# Side-chain changes in a minibinder against chaperonin-like RbcX

The site on the chaperonin-like RbcX protein from Streptophyta mixes oily and charged side chains across helices and loops. A binder must fit this uneven surface while compensating for the water it strips from polar groups. All structures and binding outcomes here were computed, not measured.

Target sequence: MFVPGFGEKSPEAKAADSLHNFFTFTALKIVLSQLQSYNPDAYKDLMEFAQKSPLKDGDEFVHQLMRVSPQHKTLAMRILEVRSAYASEDFEWDNVQKLSKKRMEESNTKVLREFLQQSSGMS

Starting 64-residue minibinder: MSKLWKVLKEEMYEPPEALKELIEKYLKKGNKEKAEKVAKLYAKLEEKFKKIMEELEEEEEEEQ

Modelled complex:
């Protein structure tokens, strides 16, 4: 009999991780829609990247997007901005939403730190 | 619209299946209160993102 909690996520944590990825890829959809109108060249670039990338782990997607070029770093930051704007403002309930919000805040901090390091450290 | 863009709209428009699984878990445990809370979250997410997509489509129509 396995003991819960040793290297295994709770069902609530699994749901929070799924929400995190859902919000990330929803933000990707929104950014793509905006770029299609405002900046078709950036739209094509982001769409080409997304076609080559697994749409499974949102943080890995954003991390890899940041490595492509300075313009793609800007797109990654916009995705995070949109994700934060839509992810949790209207949700007032228990552990799943709190874990999802915490996960998103940790993700934003990590990505921002990497962005600043690459920009200042001659990446 | 590309095939990838259509898949992104359709496949990632609905809330995650993990929420439905959590609802089933709480119902199997007899915890109807938590099951209802997760079901309300699911419905709210579905409605919110449906409205977002409708607004994006309306903006495209206005530009034409």
């Amino acid at each position: 009999m396995f003991v819960p909690g040793f290297g295994e996520k709770s069902p609530e944590a699994k749901a929070a991780d799924s929400l995190h990825n859902f919000f990330t890829f929803t933000a990707l959809k929104i950014v793509l829609s905006q770029l299609q109108s405002y900046n078709p060249d950036a739209y094509k670039d982001l769409m080409e990247f997304a076609q080559k990338s697994p749409l499974k782990d949102g943080d890995e997607f954003v991390h890899q997007l940041m490595r492509v070029s300075p313009q793609h770093k800007t797109l990654a930051m916009r995705i995070l901005e949109v994700r934060s704007a839509y992810a949790s403002e209207d949700f007032e309930w228990d552990n799943v939403q709190k874990l999802s919000k915490k996960r998103m805040e940790e993700s934003n901090t990590k990505v921002l730190r990497e962005f600043l390091q690459q920009s200042s450290g001659m990446s | 619209m590309s095939k990838l863009w259509k898949v992104l709209k359709e496949e990632m428009y609905e809330p995650p299946e993990a929420l439905k699984e959590l609802i089933e878990k709480y119902l199997k445990k007899g915890n109807k209160e938590k099951a209802e809370k997760v079901a309300k979250l699911y419905a709210k997410l579905e409605e919110k993102f449906k409205k977002i997509m409708e607004e994006l489509e309306e903006e495209e129509e206005e530009e034409q």

## Round 1: Val7Glu, Glu11Gln and Leu56Ile

These changes fell in the binder's first helix (7 and 11) and second helix (56). The starting design had no reliable pose from which to read contacts. The variant was predicted to bind better and became the running best. Ile56 packed against target Lys29 and Ser33, Gln11 grazed target Leu55, and Glu7 made no lasting contact. No single change could be credited.

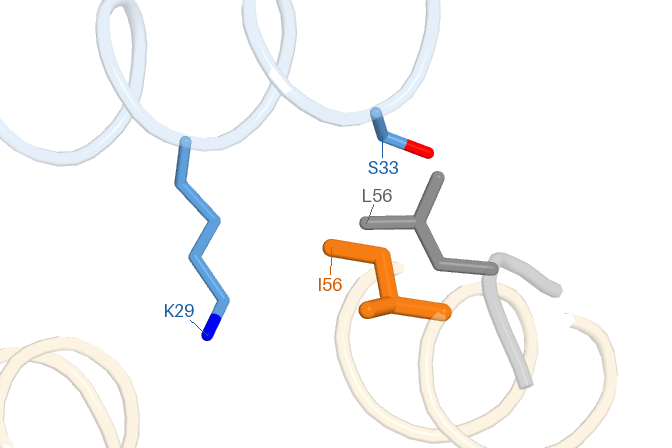
Leu56Ile near target Lys29 and Ser33, with the old side chain gray, the new one orange and target residues blue. Only one of the repeated predictions is pictured each time, with dashes for its possible hydrogen bonds; the description keeps to bonds found in a majority of the models.

## Round 2: Leu8Arg and Lys37Arg

Binder Leu8 had rested on target Leu55, while Lys37, in the second helix, had brushed target Asp94. In the computational screen, the pair was predicted to weaken binding. No dependable pose emerged, perhaps because Arg8 brought a charge to an oily contact.

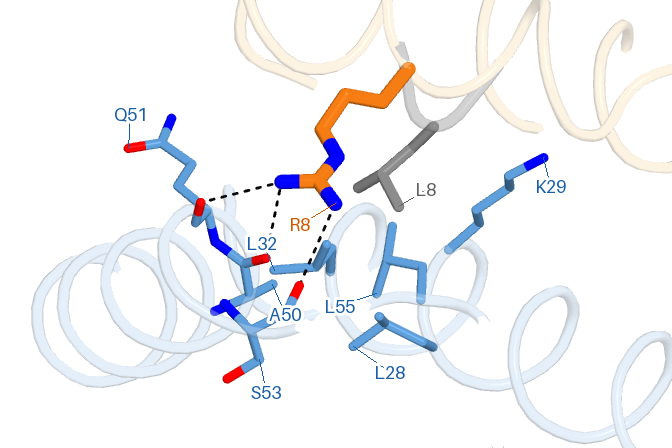
Leu8Arg near target Leu28, Lys29, Leu32 and Leu55.

## Round 3: Ala18Asn and Leu19Arg

In the binder's first helix, Ala18 had packed against target Ala15, and Leu19 had lightly touched target Ala15 and Leu19. After these changes, a large loss in affinity was expected relative to the running best. The pose became uncertain; larger, polar side chains may have fitted this close apolar approach poorly.

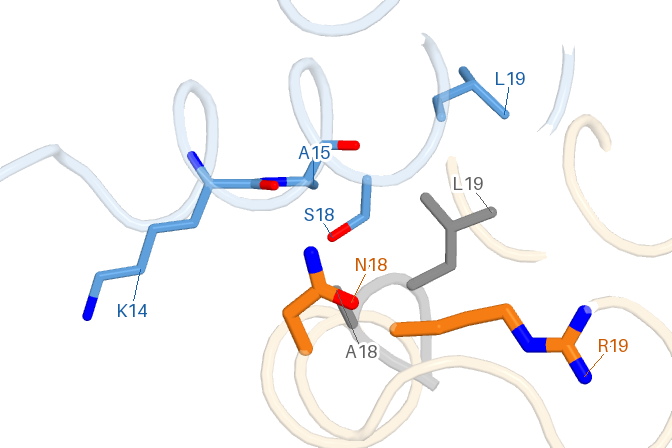
Ala18Asn and Leu19Arg near target Ala15, Ser18 and Leu19.

## Round 4: Leu8Trp and Glu59Pro

Binder Leu8 had contacted target Leu55, and Glu59, in the second helix, had hydrogen-bonded to target Ser33. The variant was predicted to bind about as well and was not retained. Trp8 reached target Leu28, Lys29, Leu32 and Leu55, while Pro59 only skimmed target Gln36. Broader packing may have offset the lost hydrogen bond and proline's cost to the helix.

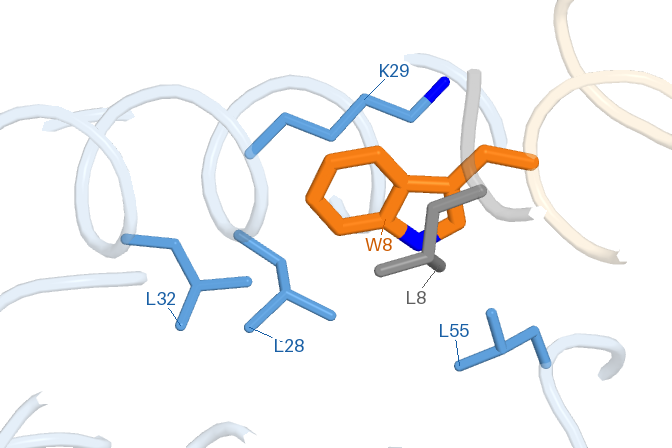
Leu8Trp near target Leu28, Lys29, Leu32 and Leu55.

## Round 5: Met12His and Tyr26Lys

In the first helix, binder Met12 had lain against target Phe25 and Lys29, and Tyr26 had packed against and hydrogen-bonded to target Glu12. The screen predicted weaker binding, with no reliable pose. Histidine may have been too polar for methionine's place, and lysine, though complementary to glutamate in charge, lacked tyrosine's ring.

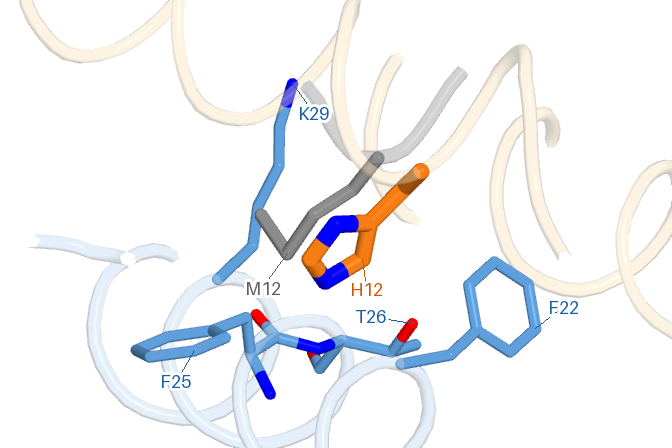
Met12His near target Phe22, Phe25 and Lys29.

## Round 6: Leu8Val, Lys48Gly and Glu59Gln

Binder Leu8 had touched target Leu55, and Glu59 had bonded to target Ser33. Lys48, in the second helix, had packed against target Tyr86 and Phe91 and formed a salt bridge with Glu89. Modelled affinity fell below the running best, and placement became uncertain. Glycine could supply neither of lysine's interactions and tends to destabilize helices, though the other changes may have contributed.

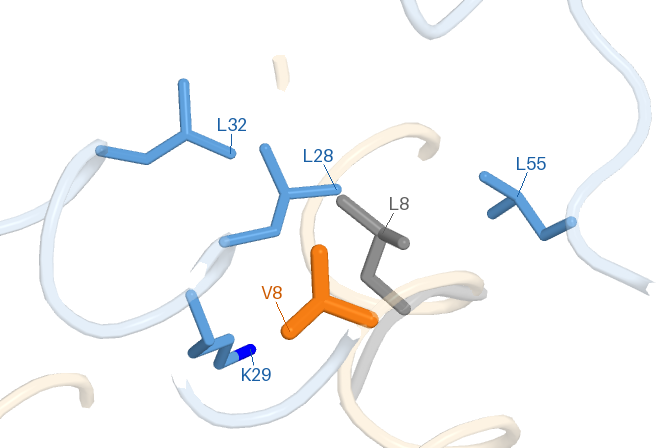
Leu8Val near target Leu28, Leu32 and Leu55.

## Round 7: Lys9Gln and Lys48His

Binder Lys9, in the first helix, had grazed target Lys29, while Lys48 had engaged target Tyr86, Glu89 and Phe91. This variant was predicted to bind worse and gave no trustworthy pose. Histidine, shorter and mostly neutral, probably could not replace the salt bridge.

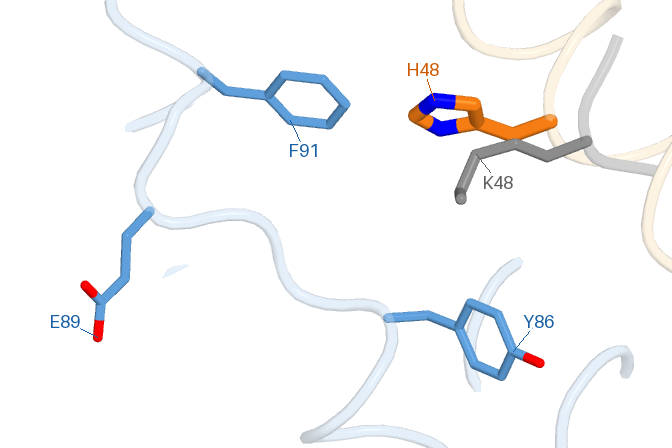
Lys48His near target Tyr86, Glu89 and Phe91.

## Round 8: Leu22Tyr and Lys44Met

Binder Leu22, in the first helix, had packed against target Pro11 and Glu12, and Lys44, in the second, against target Phe91. Computation indicated weakened binding, without a settled pose. Tyrosine may have crowded the target helix, but its effect was not separable from methionine's.

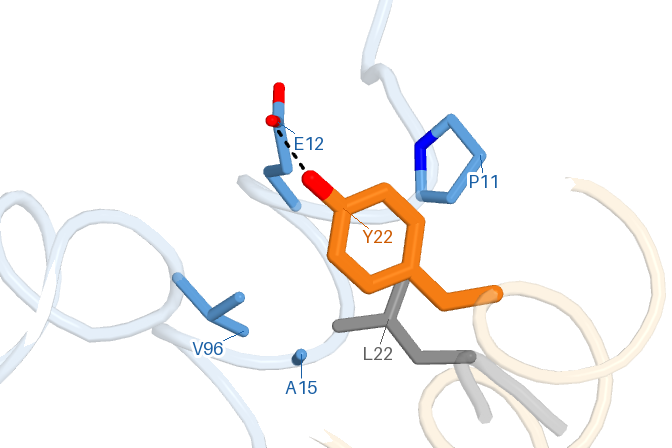
Leu22Tyr near target Pro11, Glu12 and Ala15.

## Round 9: Met1Gln and Leu22Phe

The binder's terminal Met1 had rested on target Tyr43, and Leu22 on target Pro11 and Glu12. A loss in affinity was predicted, and the pose was unresolved. This second setback with a ring at position 22 suggested limited room, although neither ring was tested alone.

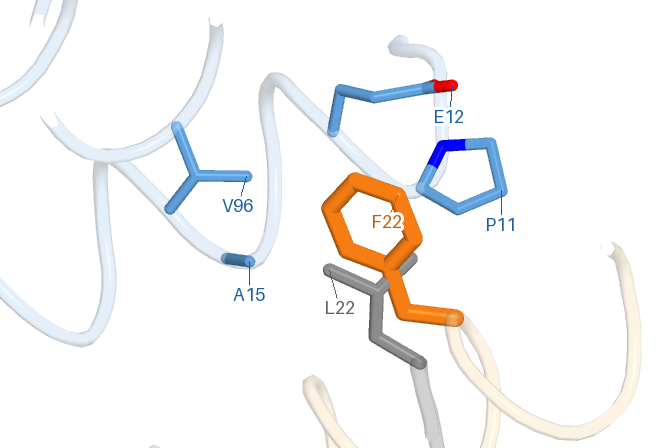
Leu22Phe near target Pro11, Glu12 and Ala15.

## Round 10: Met1Phe and Tyr26Lys

Binder Met1 had contacted target Tyr43, while Tyr26 had bonded to target Glu12. The variant was expected to bind worse and could not be placed reliably. Tyr26Lys had now accompanied two losses with different partners, which implicated the missing tyrosine without isolating it.

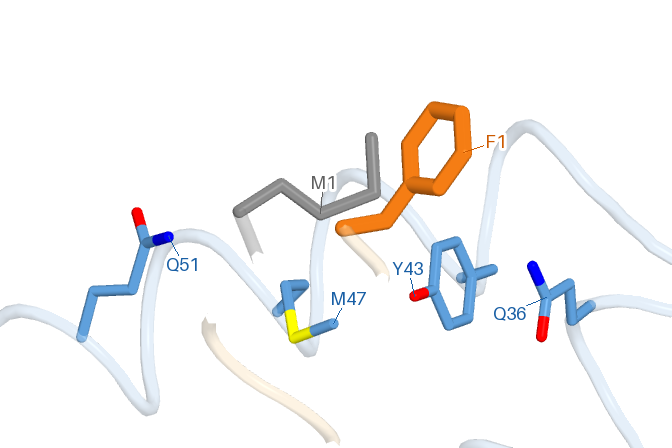
Met1Phe near target Tyr43 and Met47.

## Round 11: Leu4Phe and Met12Leu

In the first helix, binder Leu4 had packed against target Met47, Ala50 and Gln51, and Met12 against target Phe25 and Lys29. The screen predicted stronger binding, and both changes entered the running best. In a shifted pose, Phe4 contacted target Leu28, Leu32, Met47, Ala50 and Leu55, and Leu12 met target Phe22. Binder Leu8 moved from target Leu55 to Phe25 and Lys29. Fuller apolar packing was a plausible cause, with credit undivided between the changes.

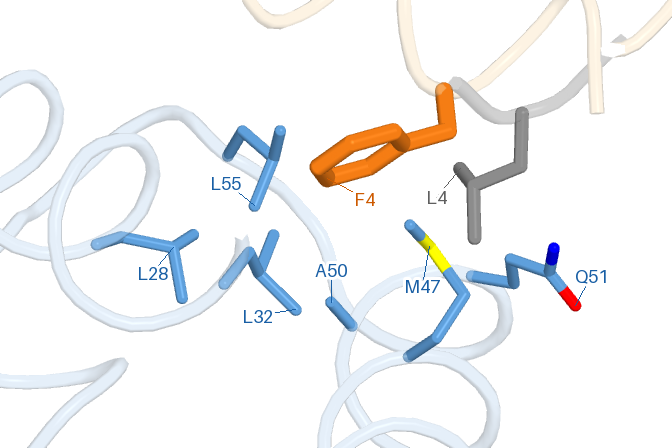
Leu4Phe near target Leu28, Leu32, Met47, Ala50 and Leu55.

## Round 12: Pro16Val and Glu55Gln

Binder Pro16, in the first helix, had made no persistent target contact, while Glu55, in the second, had formed a salt bridge with target Lys29. A large affinity gain was predicted, making this variant the running best. Val16 also lacked steady contact, Gln55 hydrogen-bonded to target Lys29, and binder Glu7 gained a hydrogen bond to the backbone of target Leu55. These contacts did not readily explain so large a gain; removing proline may have steadied the helix.

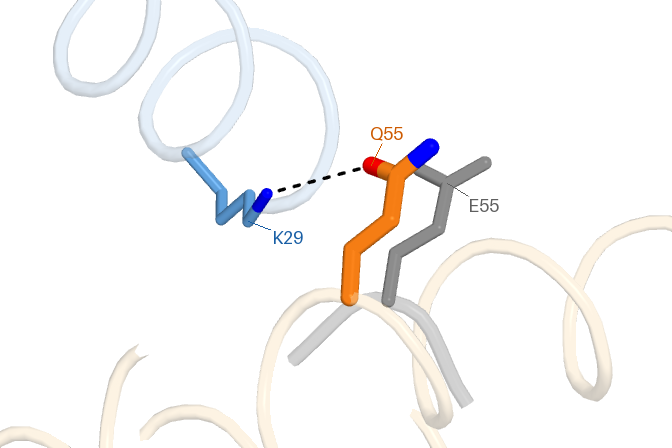
Glu55Gln near target Lys29.

## Round 13: Lys44His, Ile56Arg and Glu63Lys

Along the second helix, binder Lys44 had packed against target Phe91 and Ile56 against target Lys29, while Glu63 had hydrogen-bonded to target Tyr43. The variant was predicted to bind about equally and was set aside. The pose shifted, and His44 bonded to the backbone of target Phe91 and Glu92. Arg56 and Lys63 merely brushed target Lys29 and Gln36, respectively, so gains and losses may have cancelled.

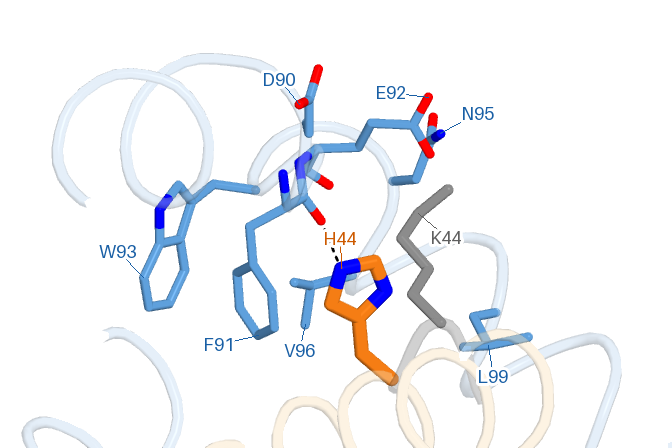
Lys44His near target Phe91, Glu92 and Val96.

## Round 14: Leu41Arg and Lys44Gln

In the second helix, binder Leu41 had covered target Phe91 and Val96, and Lys44 had touched target Phe91. In the screen, these changes were predicted to weaken binding. Arg41 bonded to the backbone of target Asp90 and Glu92 and packed against Phe91, Glu92 and Trp93, but left Val96. Gln44 only grazed target Asp90. The new polar bonds apparently did not repay the lost packing.

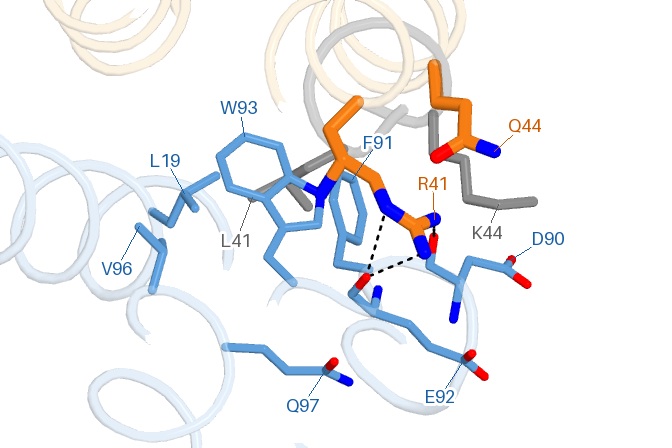
Leu41Arg and Lys44Gln near target Asp90, Phe91, Glu92 and Val96.

## Round 15: Leu12Lys, Lys44Glu and Lys48Glu

Binder Leu12 had contacted target Phe22, both lysines had lain against target Phe91, and Lys48 had also engaged target Tyr86 and Glu89. Modelled affinity dropped far below the running best, leaving no credible pose. The glutamates probably repelled the acidic target loop, while Lys12 placed a charge at an aromatic contact.

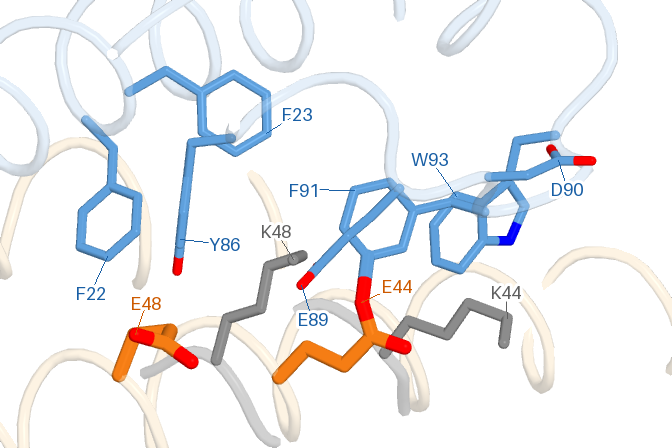
Lys48Glu and Lys44Glu near target Glu89, Asp90 and Phe91.

## Round 16: Leu41Tyr and Lys48Arg

Binder Leu41 had packed against target Phe91 and Val96, and Lys48 against target Tyr86 and Phe91 while pairing with Glu89. The variant was predicted to bind about the same and was not kept. Tyr41 contacted target Leu19 and Phe91. Arg48 preserved lysine's interactions and added a bond to the backbone of target Tyr86, suggesting that either long cation suited this position.

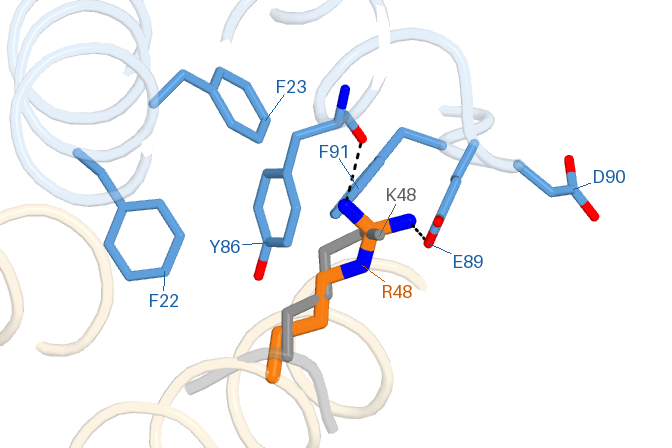
Lys48Arg near target Tyr86, Glu89 and Phe91.

## Round 17: Glu7Gln and Gln11Phe

Binder Glu7 and Gln11 had both hydrogen-bonded to the backbone of target Leu55, with Gln11 also packing against target Phe25, Leu55 and Lys56. The screen predicted much weaker binding. Gln7 scarcely reached target Leu55, and Phe11 packed against target Asn21, Phe25, Leu55 and Lys56. Both backbone bonds disappeared, which the extra packing apparently could not offset.

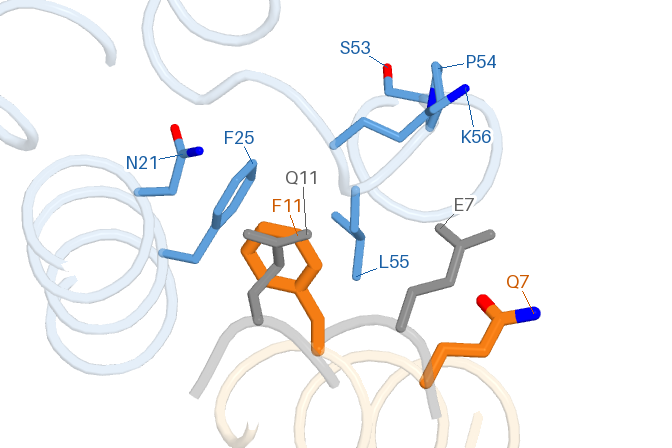
Gln11Phe and Glu7Gln near target Phe25, Leu55 and Lys56.

## The final design

The best design came from round 12 and carried Leu4Phe, Val7Glu, Glu11Gln, Met12Leu, Pro16Val, Glu55Gln and Leu56Ile. It was predicted to bind far better than the start, with a confidently modelled interface.

Final sequence: MSKFWKELKEQLYEPVEALKELIEKYLKKGNKEKAEKVAKLYAKLEEKFKKIMEQIEEEEEEEQ

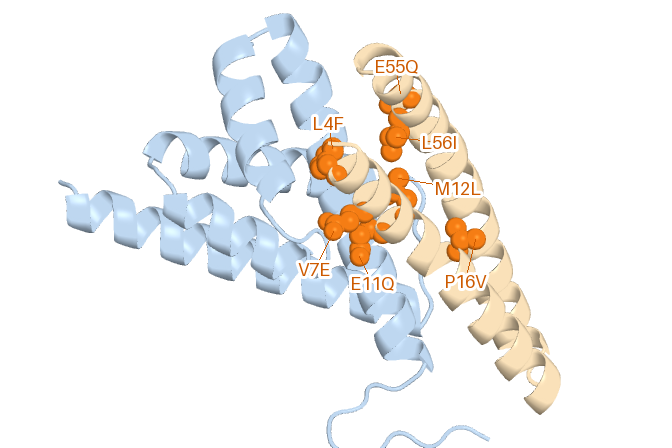
The final complex, with the target pale blue, the binder pale orange and side chains differing from the start as orange spheres.

## What this target wants from a binder

On the binder's first helix, the predictions favored Phe4 in the apolar patch around target Leu28, Leu32 and Met47, and leucines at 8 and 12 against target Phe25 and Phe22. They also favored Glu7 and Gln11 bonding to the target Leu55 backbone, and compact Ala18, Leu22 and hydrogen-bonding Tyr26 along target Pro11 to Ala15. Valine was preferred to proline at binder position 16, in combination with Gln55.

On the second helix, they favored an apolar or aromatic residue at 41 against target Phe91 and lysine or arginine at 48 beside target Glu89. Binder Gln55, Ile56 and Glu59 surrounded target Lys29, although changes at 56 and 59 were tolerated in some combinations.

The predictions disfavored positive charge at binder positions 8, 12, 26 and 41, larger polar residues at 18 and 19, rings at 22, acids at 44 and 48, and loss of the backbone bonds from 7 and 11. Because every round combined changes, each preference remained an inference.